Refining a minibinder against a bacterial carboxymuconolactone decarboxylase-like protein

The target is a bacterial protein containing a carboxymuconolactone decarboxylase-like domain. The site is mostly helical and mixes charged side chains with hydrophobic ones.

Target sequence: MTVRLDPLAAAPSLMKEWQRASLAISGSLDPALAELIEIRSSQINGCANCINMHSTYARERGETEQRIYLLSAWREAPCYTDRERAALGWTEALTRICEGHTHEAAYEALKPHFSEEERVKLTLMINIINGWNRIAVGFGGFVDPAAIKASNKAAANKAAAA

The starting binder has 92 residues and four helices: MKRKKEFLELLEKFYDLMKTKDRSKFEEYMDLADEMEEKFGDNENFKEVIDFLDRLIFHFFNGHFEPFEAYMDIIGEFIDELKEVIEEEEEQ

A model of the two together, with the target as the first chain:
Amino acid sequence: MTVRLDPLAAAPSLMKEWQRASLAISGSLDPALAELIEIRSSQINGCANCINMHSTYARERGETEQRIYLLSAWREAPCYTDRERAALGWTEALTRICEGHTHEAAYEALKPHFSEEERVKLTLMINIINGWNRIAVGFGGFVDPAAIKASNKAAANKAAAA
Amino acid sequence: MKRKKEFLELLEKFYDLMKTKDRSKFEEYMDLADEMEEKFGDNENFKEVIDFLDRLIFHFFNGHFEPFEAYMDIIGEFIDELKEVIEEEEEQ
């Protein structure tokens, strides 16, 4: 089995609430900035599914190959704005929080670029993507092609009988 | 039956909306599926179809293209079959 547990099947109501919260938080930020945060956190946490998904979405939105490829080394790369660098620093500080506390300096770097409200939005976005990383890595994914085929036949039969 | 026609109307609305593949409408997709659950979730057969809608939304949200297309095909076929059932009942 390639999936350890299907979270939507096991806890559908809570997963739907989690999805709504994720949408509200990510929708409150500039989409280009949100994707950088999501990719970077996913790289740090080693979430292949999330890296693939968010790099795809970033490209669809017009993000360049150079910026995606260099993101794991953003400190050395010249292609990010100071505002983006501040957000990425905060992302790393909170994603790696158990490895040592660098958040005080990272927080000070936010102040010139983000209002207090925006700093909360960034923090919530970081929480959301880290949570998705944990769900995807921890449970092994969300896709079950065999369940799709079984559901196809069962749904058609039950609906026709109803 | 009256419940089947109302279910079909909401299901077609959902299907047509989801065909646009518009990620900015995620809340609208969720709200419509929740409405169908509230109105029809007491019936196990309708509930099972509604659960497919939740999975369709989930796969769309998570960028799982192949499962998304598979669920869209399922829903489309079910819509066609339900239309035939309703037409037959109306002729009787």
């Amino acid at each position: 089995m390639t999936v350890r547990l299907d979270p939507l099947a096991a806890a559908p109501s809570l997963m739907k609430e989690w999805q709504r919260a994720s949408l509200a938080i990510s929708g409150s930020l500039d989409p280009a900035l949100a994707e950088l945060i999501e990719i970077r956190s996913s790289q740090i946490n080693g979430c292949a599914n999330c890296i693939n998904m968010h790099s795809t979405y970033a490209r669809e939105r017009g993000e360049t190959e150079q910026r995606i490829y260099l993101l794991s080394a953003w400190r050395e790369a010249p292609c990010y704005t100071d505002r983006e660098r501040a957000a990425l620093g905060w992302t790393e500080a909170l994603t790696r929080i158990c490895e040592g506390h660098t958040h005080e300096a990272a927080y000070e770097a936010l102040k010139p670029h983000f209002s207090e409200e925006e700093r909360v939005k960034l923090t919530l976005m970081i929480n959301i993507i880290n949570g998705w990383n944990r769900i995807a890595v921890g449970f092994g994914g969300f896709v079950d092609p065999a369940a799709i085929k079984a559901s196809n036949k069962a749904a058609a039969n039950k609906a026709a009988a109803a | 039956m009256k419940r089947k026609k109302e279910f079909l109307e909401l299901l077609e609305k959902f299907y047509d909306l989801m065909k646009t593949k518009d990620r900015s409408k995620f809340e609208e997709y969720m709200d419509l599926a929740d409405e169908m659950e509230e109105k029809f979730g007491d019936n196990e057969n309708f509930k099972e179809v509604i659960d497919f809608l939740d999975r369709l939304i989930f796969h769309f949200f998570n960028g799982h293209f192949e499962p998304f297309e598979a669920y869209m095909d399922i829903i489309g076929e079910f819509i066609d079959e339900l239309k035939e059932v309703i037409e037959e009942e109306e002729e009787q």

Every structure and outcome here is a computed prediction, with nothing measured in a lab. Each round changes the parent, the best design so far. Residues belong to the binder unless marked as the target's.

In round 1, should Arg23Phe, Glu27Tyr, Asp34Gln and Pro67Val together count as a downgrade? Prediction: no, essentially a lateral move. In helix 2, Phe23 still rests on target Tyr57 but loses the salt bridge to target Glu60. Positions 27 and 34 give up salt bridges to target Arg20, while Tyr27 gains packing on target Leu23 and a hydrogen bond to the target Ala24 backbone. Val67, like proline, meets target Ile148. Gains may offset losses, and the parent stays.

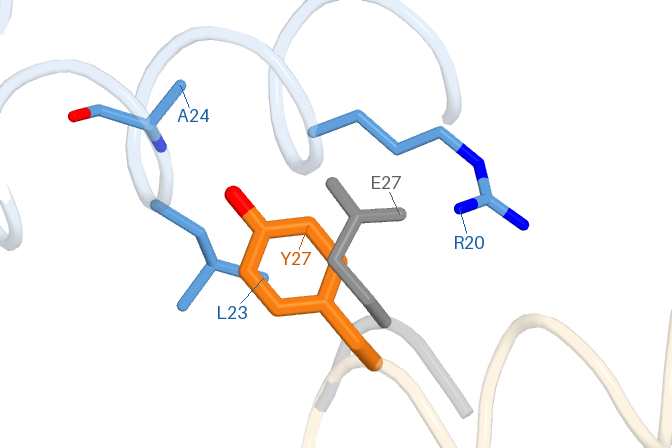
Glu27Tyr near target Arg20, Leu23 and Ala24, with the old side chain gray, the new one orange and target residues blue. Only one of the repeated predictions is pictured each time, with dashes for its possible hydrogen bonds; only those that persist from model to model count as bonds in the text.

Should round 2's Ala70Gly go forward? Prediction: optional, as binding seems unaffected. Neither residue makes lasting target contact from helix 4, and the parent keeps alanine.

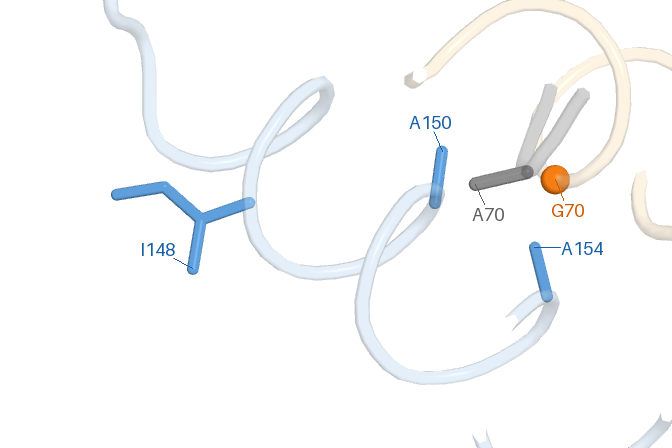
Ala70Gly with target Ile148, Ala150 and Ala154.

Would we regret ordering round 3's Lys4Asn, Arg23His, Glu44Gln and Glu89Gln? Prediction: probably, since binding gets worse. The variant cannot be placed reliably on the target and is dropped. Of the four original residues, only Arg23 has substantial contacts, with target Tyr57 and Glu60. That makes the shorter histidine a suspect, though it is not tested alone.

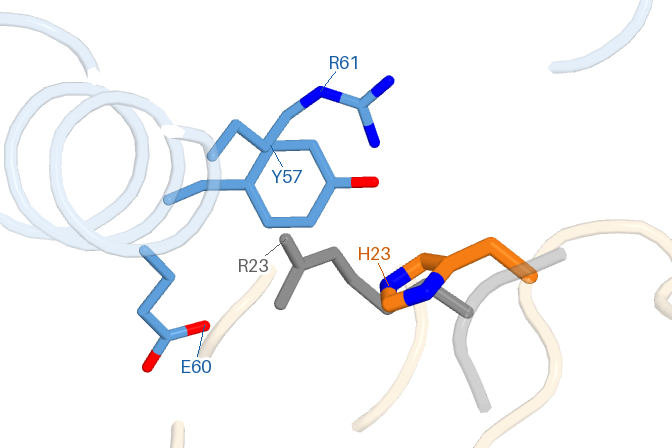
Arg23His with target Tyr57, Glu60 and Arg61.

What is the expected outcome of Phe26Leu in round 4? Prediction: probably improved binding. Phe26 in helix 2 lies against target Gln19 and Leu23, and leucine keeps only the Leu23 contact. Meanwhile Met30 reaches target Gln19, Phe61 reaches target Ser22 and Arg23 hydrogen-bonds to target Tyr57, although Asp54 loses packing on target Lys16. The smaller hydrophobic side chain may let its neighbors settle closer. This variant becomes the parent.

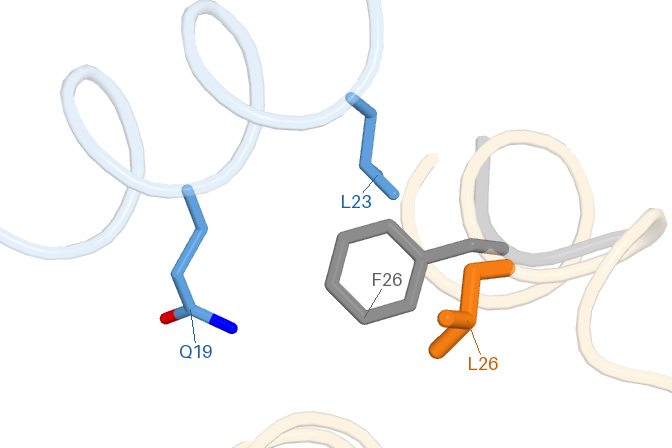
Phe26Leu with target Gln19 and Leu23.

If round 5's Arg23Phe, Asp54Asn, Phe58His and Gly63Gln were adopted, would they be worth keeping? Prediction: no, binding declines sharply, and no dependable binding arrangement emerges. Asn54 lacks the charge that pairs with target Lys16, and His58 is more polar than the ring nestled against target Leu8, Gln19 and Trp132. Phe23 cannot hydrogen-bond to target Tyr57, though it was tolerated in round 1, and Gln63 adds bulk to a loop. Blame cannot be divided, and all four are discarded.

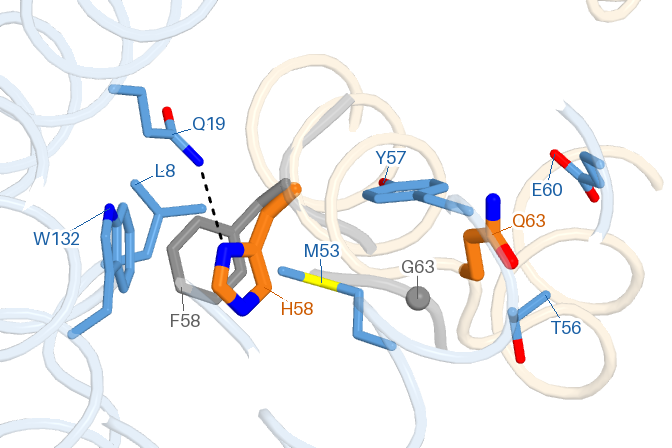
Phe58His and Gly63Gln with target Leu8, Gln19, Met53, Thr56, Tyr57, Glu60 and Trp132.

Are round 6's Arg23Glu, Glu48Asp, Asp54Ser and Asn62Thr a step down from the parent? Prediction: yes, a large one. Glu23 pairs with target Arg61 but loses the hydrogen bond to target Tyr57 and sits near the like charge of target Glu35. Ser54 forfeits the salt bridge to target Lys16, and Thr62 trades a backbone hydrogen bond with target Asn49 for packing on target Trp132 and Phe142. Asp48 gains a salt bridge to target Lys158, yet the new contacts apparently cannot replace the old. The parent stands.

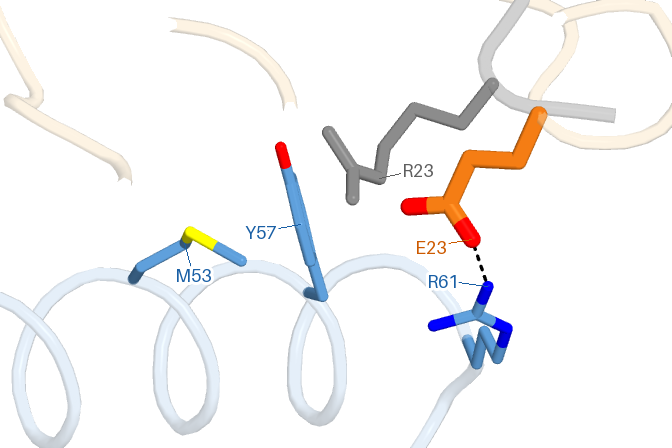
Arg23Glu with target Met53, Tyr57 and Arg61.

Should round 7's Asp54Tyr, Arg55Lys, His64Leu and Ile74Tyr advance? Prediction: no, they seem to undermine binding severely, leaving the binder's position uncertain. Tyrosine cannot replace Asp54's salt bridge to target Lys16, and lysine may not reproduce Arg55's bridge to target Asp6. His64 and Ile74 have little or no contact to lose. Asp54 is replaced in rounds 5, 6 and 7 alike, which suggests, without proving, that its charge matters.

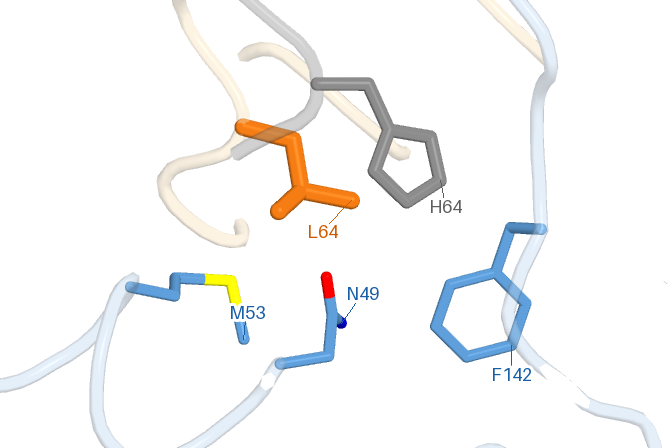
His64Leu with target Asn49, Met53 and Phe142.

Is Glu27Asp, in round 8, an order we would regret? Prediction: not really, as binding is about unchanged. The shorter acid only grazes target Arg20 and Leu23, losing its salt bridge to the former, and Glu37 loses one to target Lys16. These pairs appear dispensable, but the parent keeps Glu27.

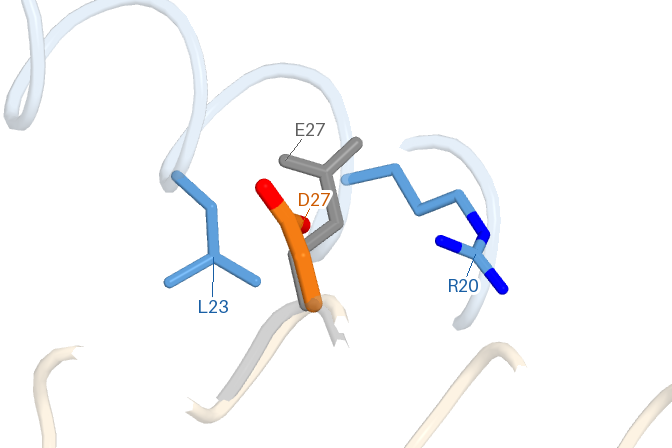
Glu27Asp with target Arg20 and Leu23.

What should we expect from Gly63Gln alone in round 9? Prediction: probably diminished binding. This loop glycine skims target Met53 and Tyr57. Glutamine packs against target Met53 and Thr56, and Asp54 regains packing on target Lys16, but Phe61 leaves target Ser22 and Asn62 loses its backbone hydrogen bond to target Asn49. A side chain here may push the loop out of place, which could also contribute in round 5. Glycine stays.

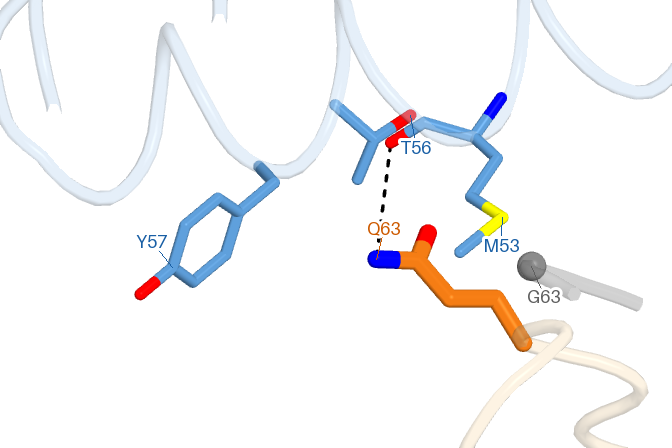
Gly63Gln with target Met53, Thr56 and Tyr57.

Would round 10's Glu81Ala be worth keeping? Prediction: not especially, since binding barely changes. Glu81 in helix 4 has no lasting contact, and alanine only brushes target Ala160. Lys4 gains a hydrogen bond to the target Ala162 backbone, but the parent is not displaced.

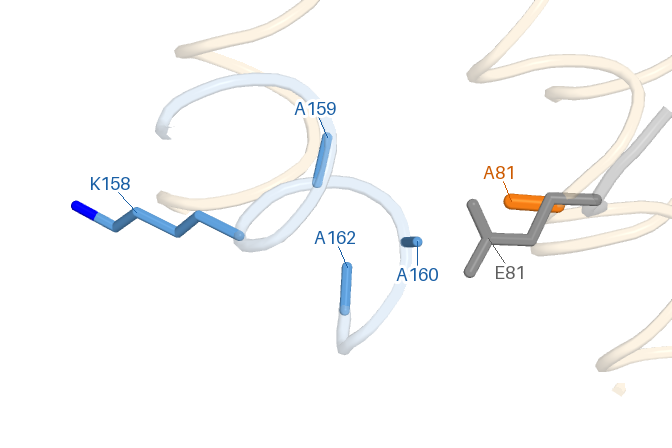
Glu81Ala with target Lys158, Ala159, Ala160 and Ala162.

Do round 11's Asp31Asn, Glu48Met, Glu77Asp and Phe78Leu amount to a downgrade? Prediction: no, they are roughly level with the parent, which remains. Asn31 holds target Arg20 by a hydrogen bond in place of a salt bridge. Met48 newly meets target Ala155 and Lys158, Leu78 meets target Ala156 and Ala159, and Asp77 stays clear. The added packing may merely balance the lost charge pair.

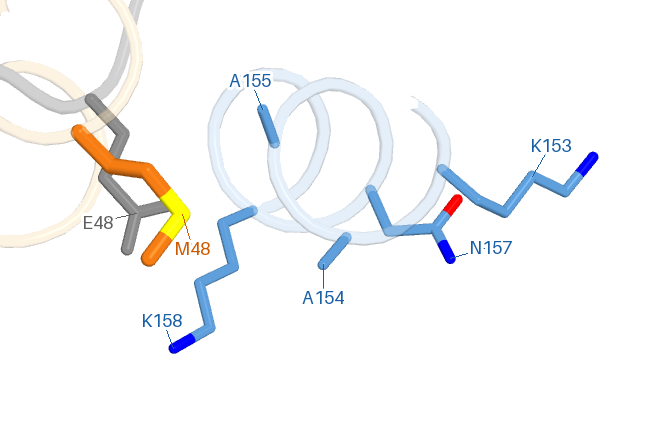
Glu48Met with target Lys153, Ala154, Ala155, Asn157 and Lys158.

Does Glu81Met deserve to go forward from round 12? Prediction: optional, with binding seemingly unaffected. Like glutamate, methionine finds no lasting partner on the target, and it is not adopted.

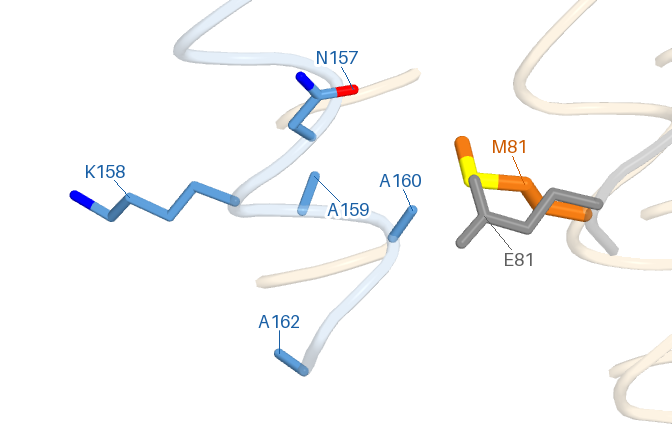
Glu81Met with target Asn157, Lys158, Ala159, Ala160 and Ala162.

Would ordering Phe46Trp in round 13 be cause for regret? Prediction: no, it improves binding. Phe46 in helix 3 has no persistent target contact. Tryptophan packs on target Ala159 and hydrogen-bonds to its backbone, while Asp54 regains packing on target Lys16. The larger ring and its NH donor plausibly suit this alanine-rich stretch, where small side chains leave the backbone accessible. This variant is the new parent.

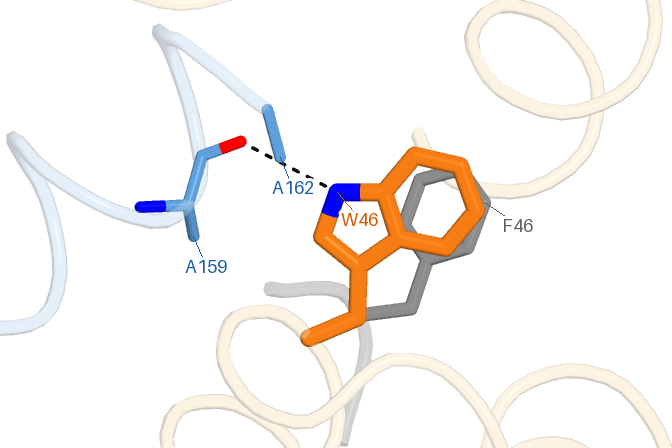
Phe46Trp with target Ala159 and Ala162.

What is the likely effect of round 14's Glu9Ala? Prediction: probably unchanged binding. This helix 1 position is away from the target with either side chain, and the parent carries on.

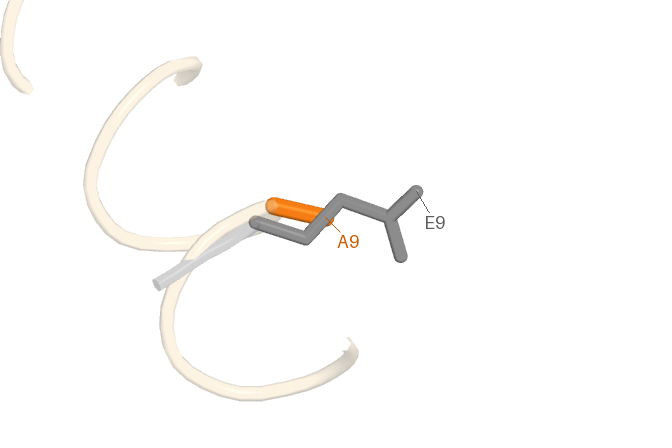
Glu9Ala, with no target residue close enough to be drawn.

If Phe58Tyr were adopted in round 15, would it earn its place? Prediction: not especially, as binding hardly moves. Tyrosine keeps the packing on target Leu8 and Trp132 and exchanges target Met15 for Gln19. Helix 4 picks up contacts with target Phe142, Pro145 and Asn152, without evident benefit. Either ring seems to fit, and the parent keeps phenylalanine.

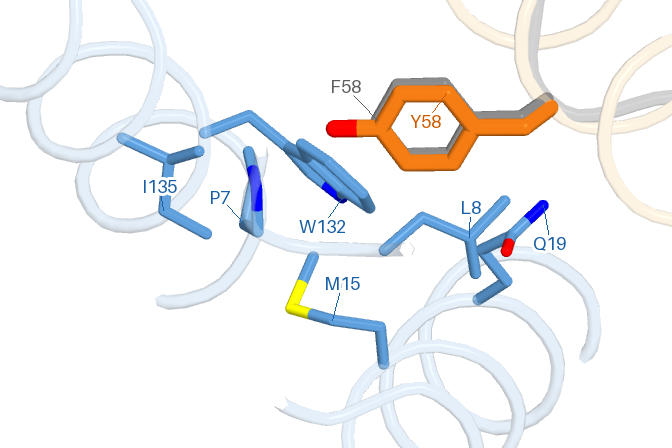
Phe58Tyr with target Pro7, Leu8, Met15, Gln19, Trp132 and Ile135.

Should round 16's Glu37Gln be considered a downgrade? Prediction: no, essentially a sideways step. In this parent, neither side chain holds on to the target from helix 2. Pro67 and Ala70 gain contacts elsewhere, but the parent stays.

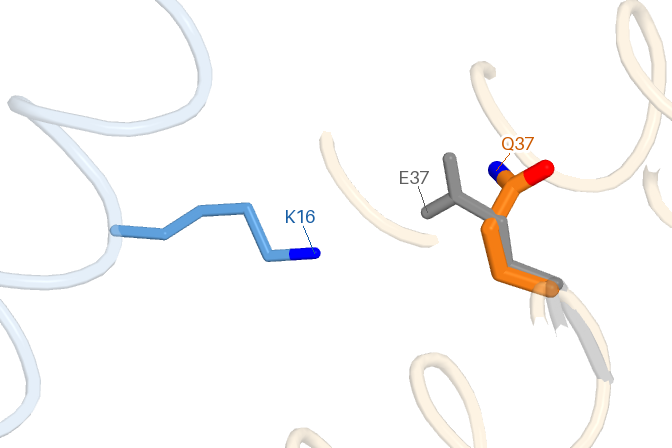
Glu37Gln with target Lys16.

Should round 17's Phe52Met, Arg55His, Phe58Tyr and Pro67Ala be taken forward? Prediction: yes, they seem to boost binding. Met52 keeps target Asn152 and shifts from target Ala155 to Ala156. His55 turns the salt bridge with target Asp6 into a hydrogen bond, keeps target Leu8 and adds target Ala9. Tyr58 stays on target Leu8 and Trp132. Ala67 touches target Val143 where proline had no stable contact, and Glu66 and Ala70 settle on target Pro145, though His64 leaves target Phe142. Removing proline may help helix 4 seat itself, but no single substitution can be credited, and Phe58Tyr alone was neutral. All four are kept.

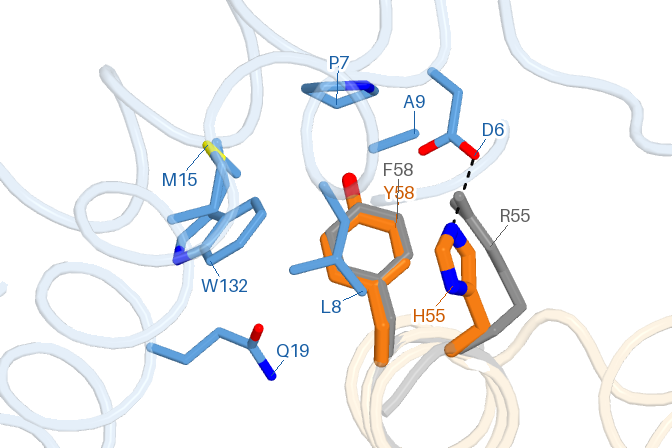
Phe58Tyr and Arg55His with target Asp6, Pro7, Leu8, Ala9, Met15, Gln19 and Trp132.

The round 17 design is the best overall, combining Phe26Leu, Phe46Trp, Phe52Met, Arg55His, Phe58Tyr and Pro67Ala. It is predicted to bind far better than the start, with a confidently modelled interface.

Final sequence: MKRKKEFLELLEKFYDLMKTKDRSKLEEYMDLADEMEEKFGDNENWKEVIDMLDHLIYHFFNGHFEAFEAYMDIIGEFIDELKEVIEEEEEQ

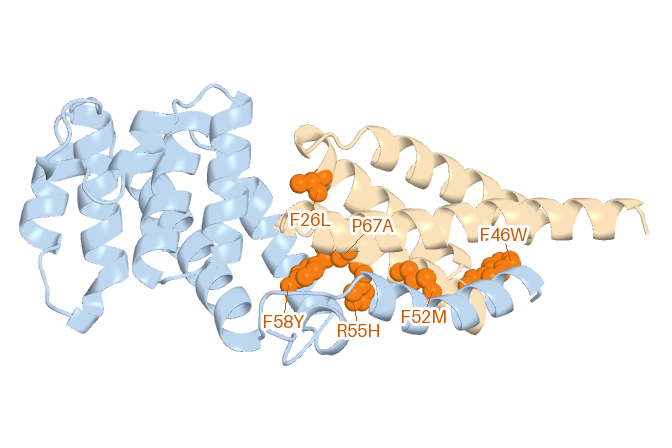
The whole final complex, with the target pale blue, the binder pale orange and side chains that differ from the start as orange spheres.

The predictions favor a hydrophobic center: leucine at 26 against target Leu23, phenylalanine or tyrosine at 58 against target Leu8 and Trp132, and Phe61 beside them. They favor tryptophan at 46 to reach the target Ala159 backbone and, as a group, Met52, His55, Tyr58 and Ala67, with helix 4 lying along target Pro145, Ile148 and Lys149. Around that center, the preferred design keeps Asp54 on target Lys16, Asp31 and Asp34 on target Arg20, and Arg23 on target Tyr57. Positions 9, 27, 37 and 81 appear forgiving. The predictions argue against glutamine at loop position 63 and, less firmly because these changes come only in groups, against removing the acid at 54 or placing histidine or glutamate at 23.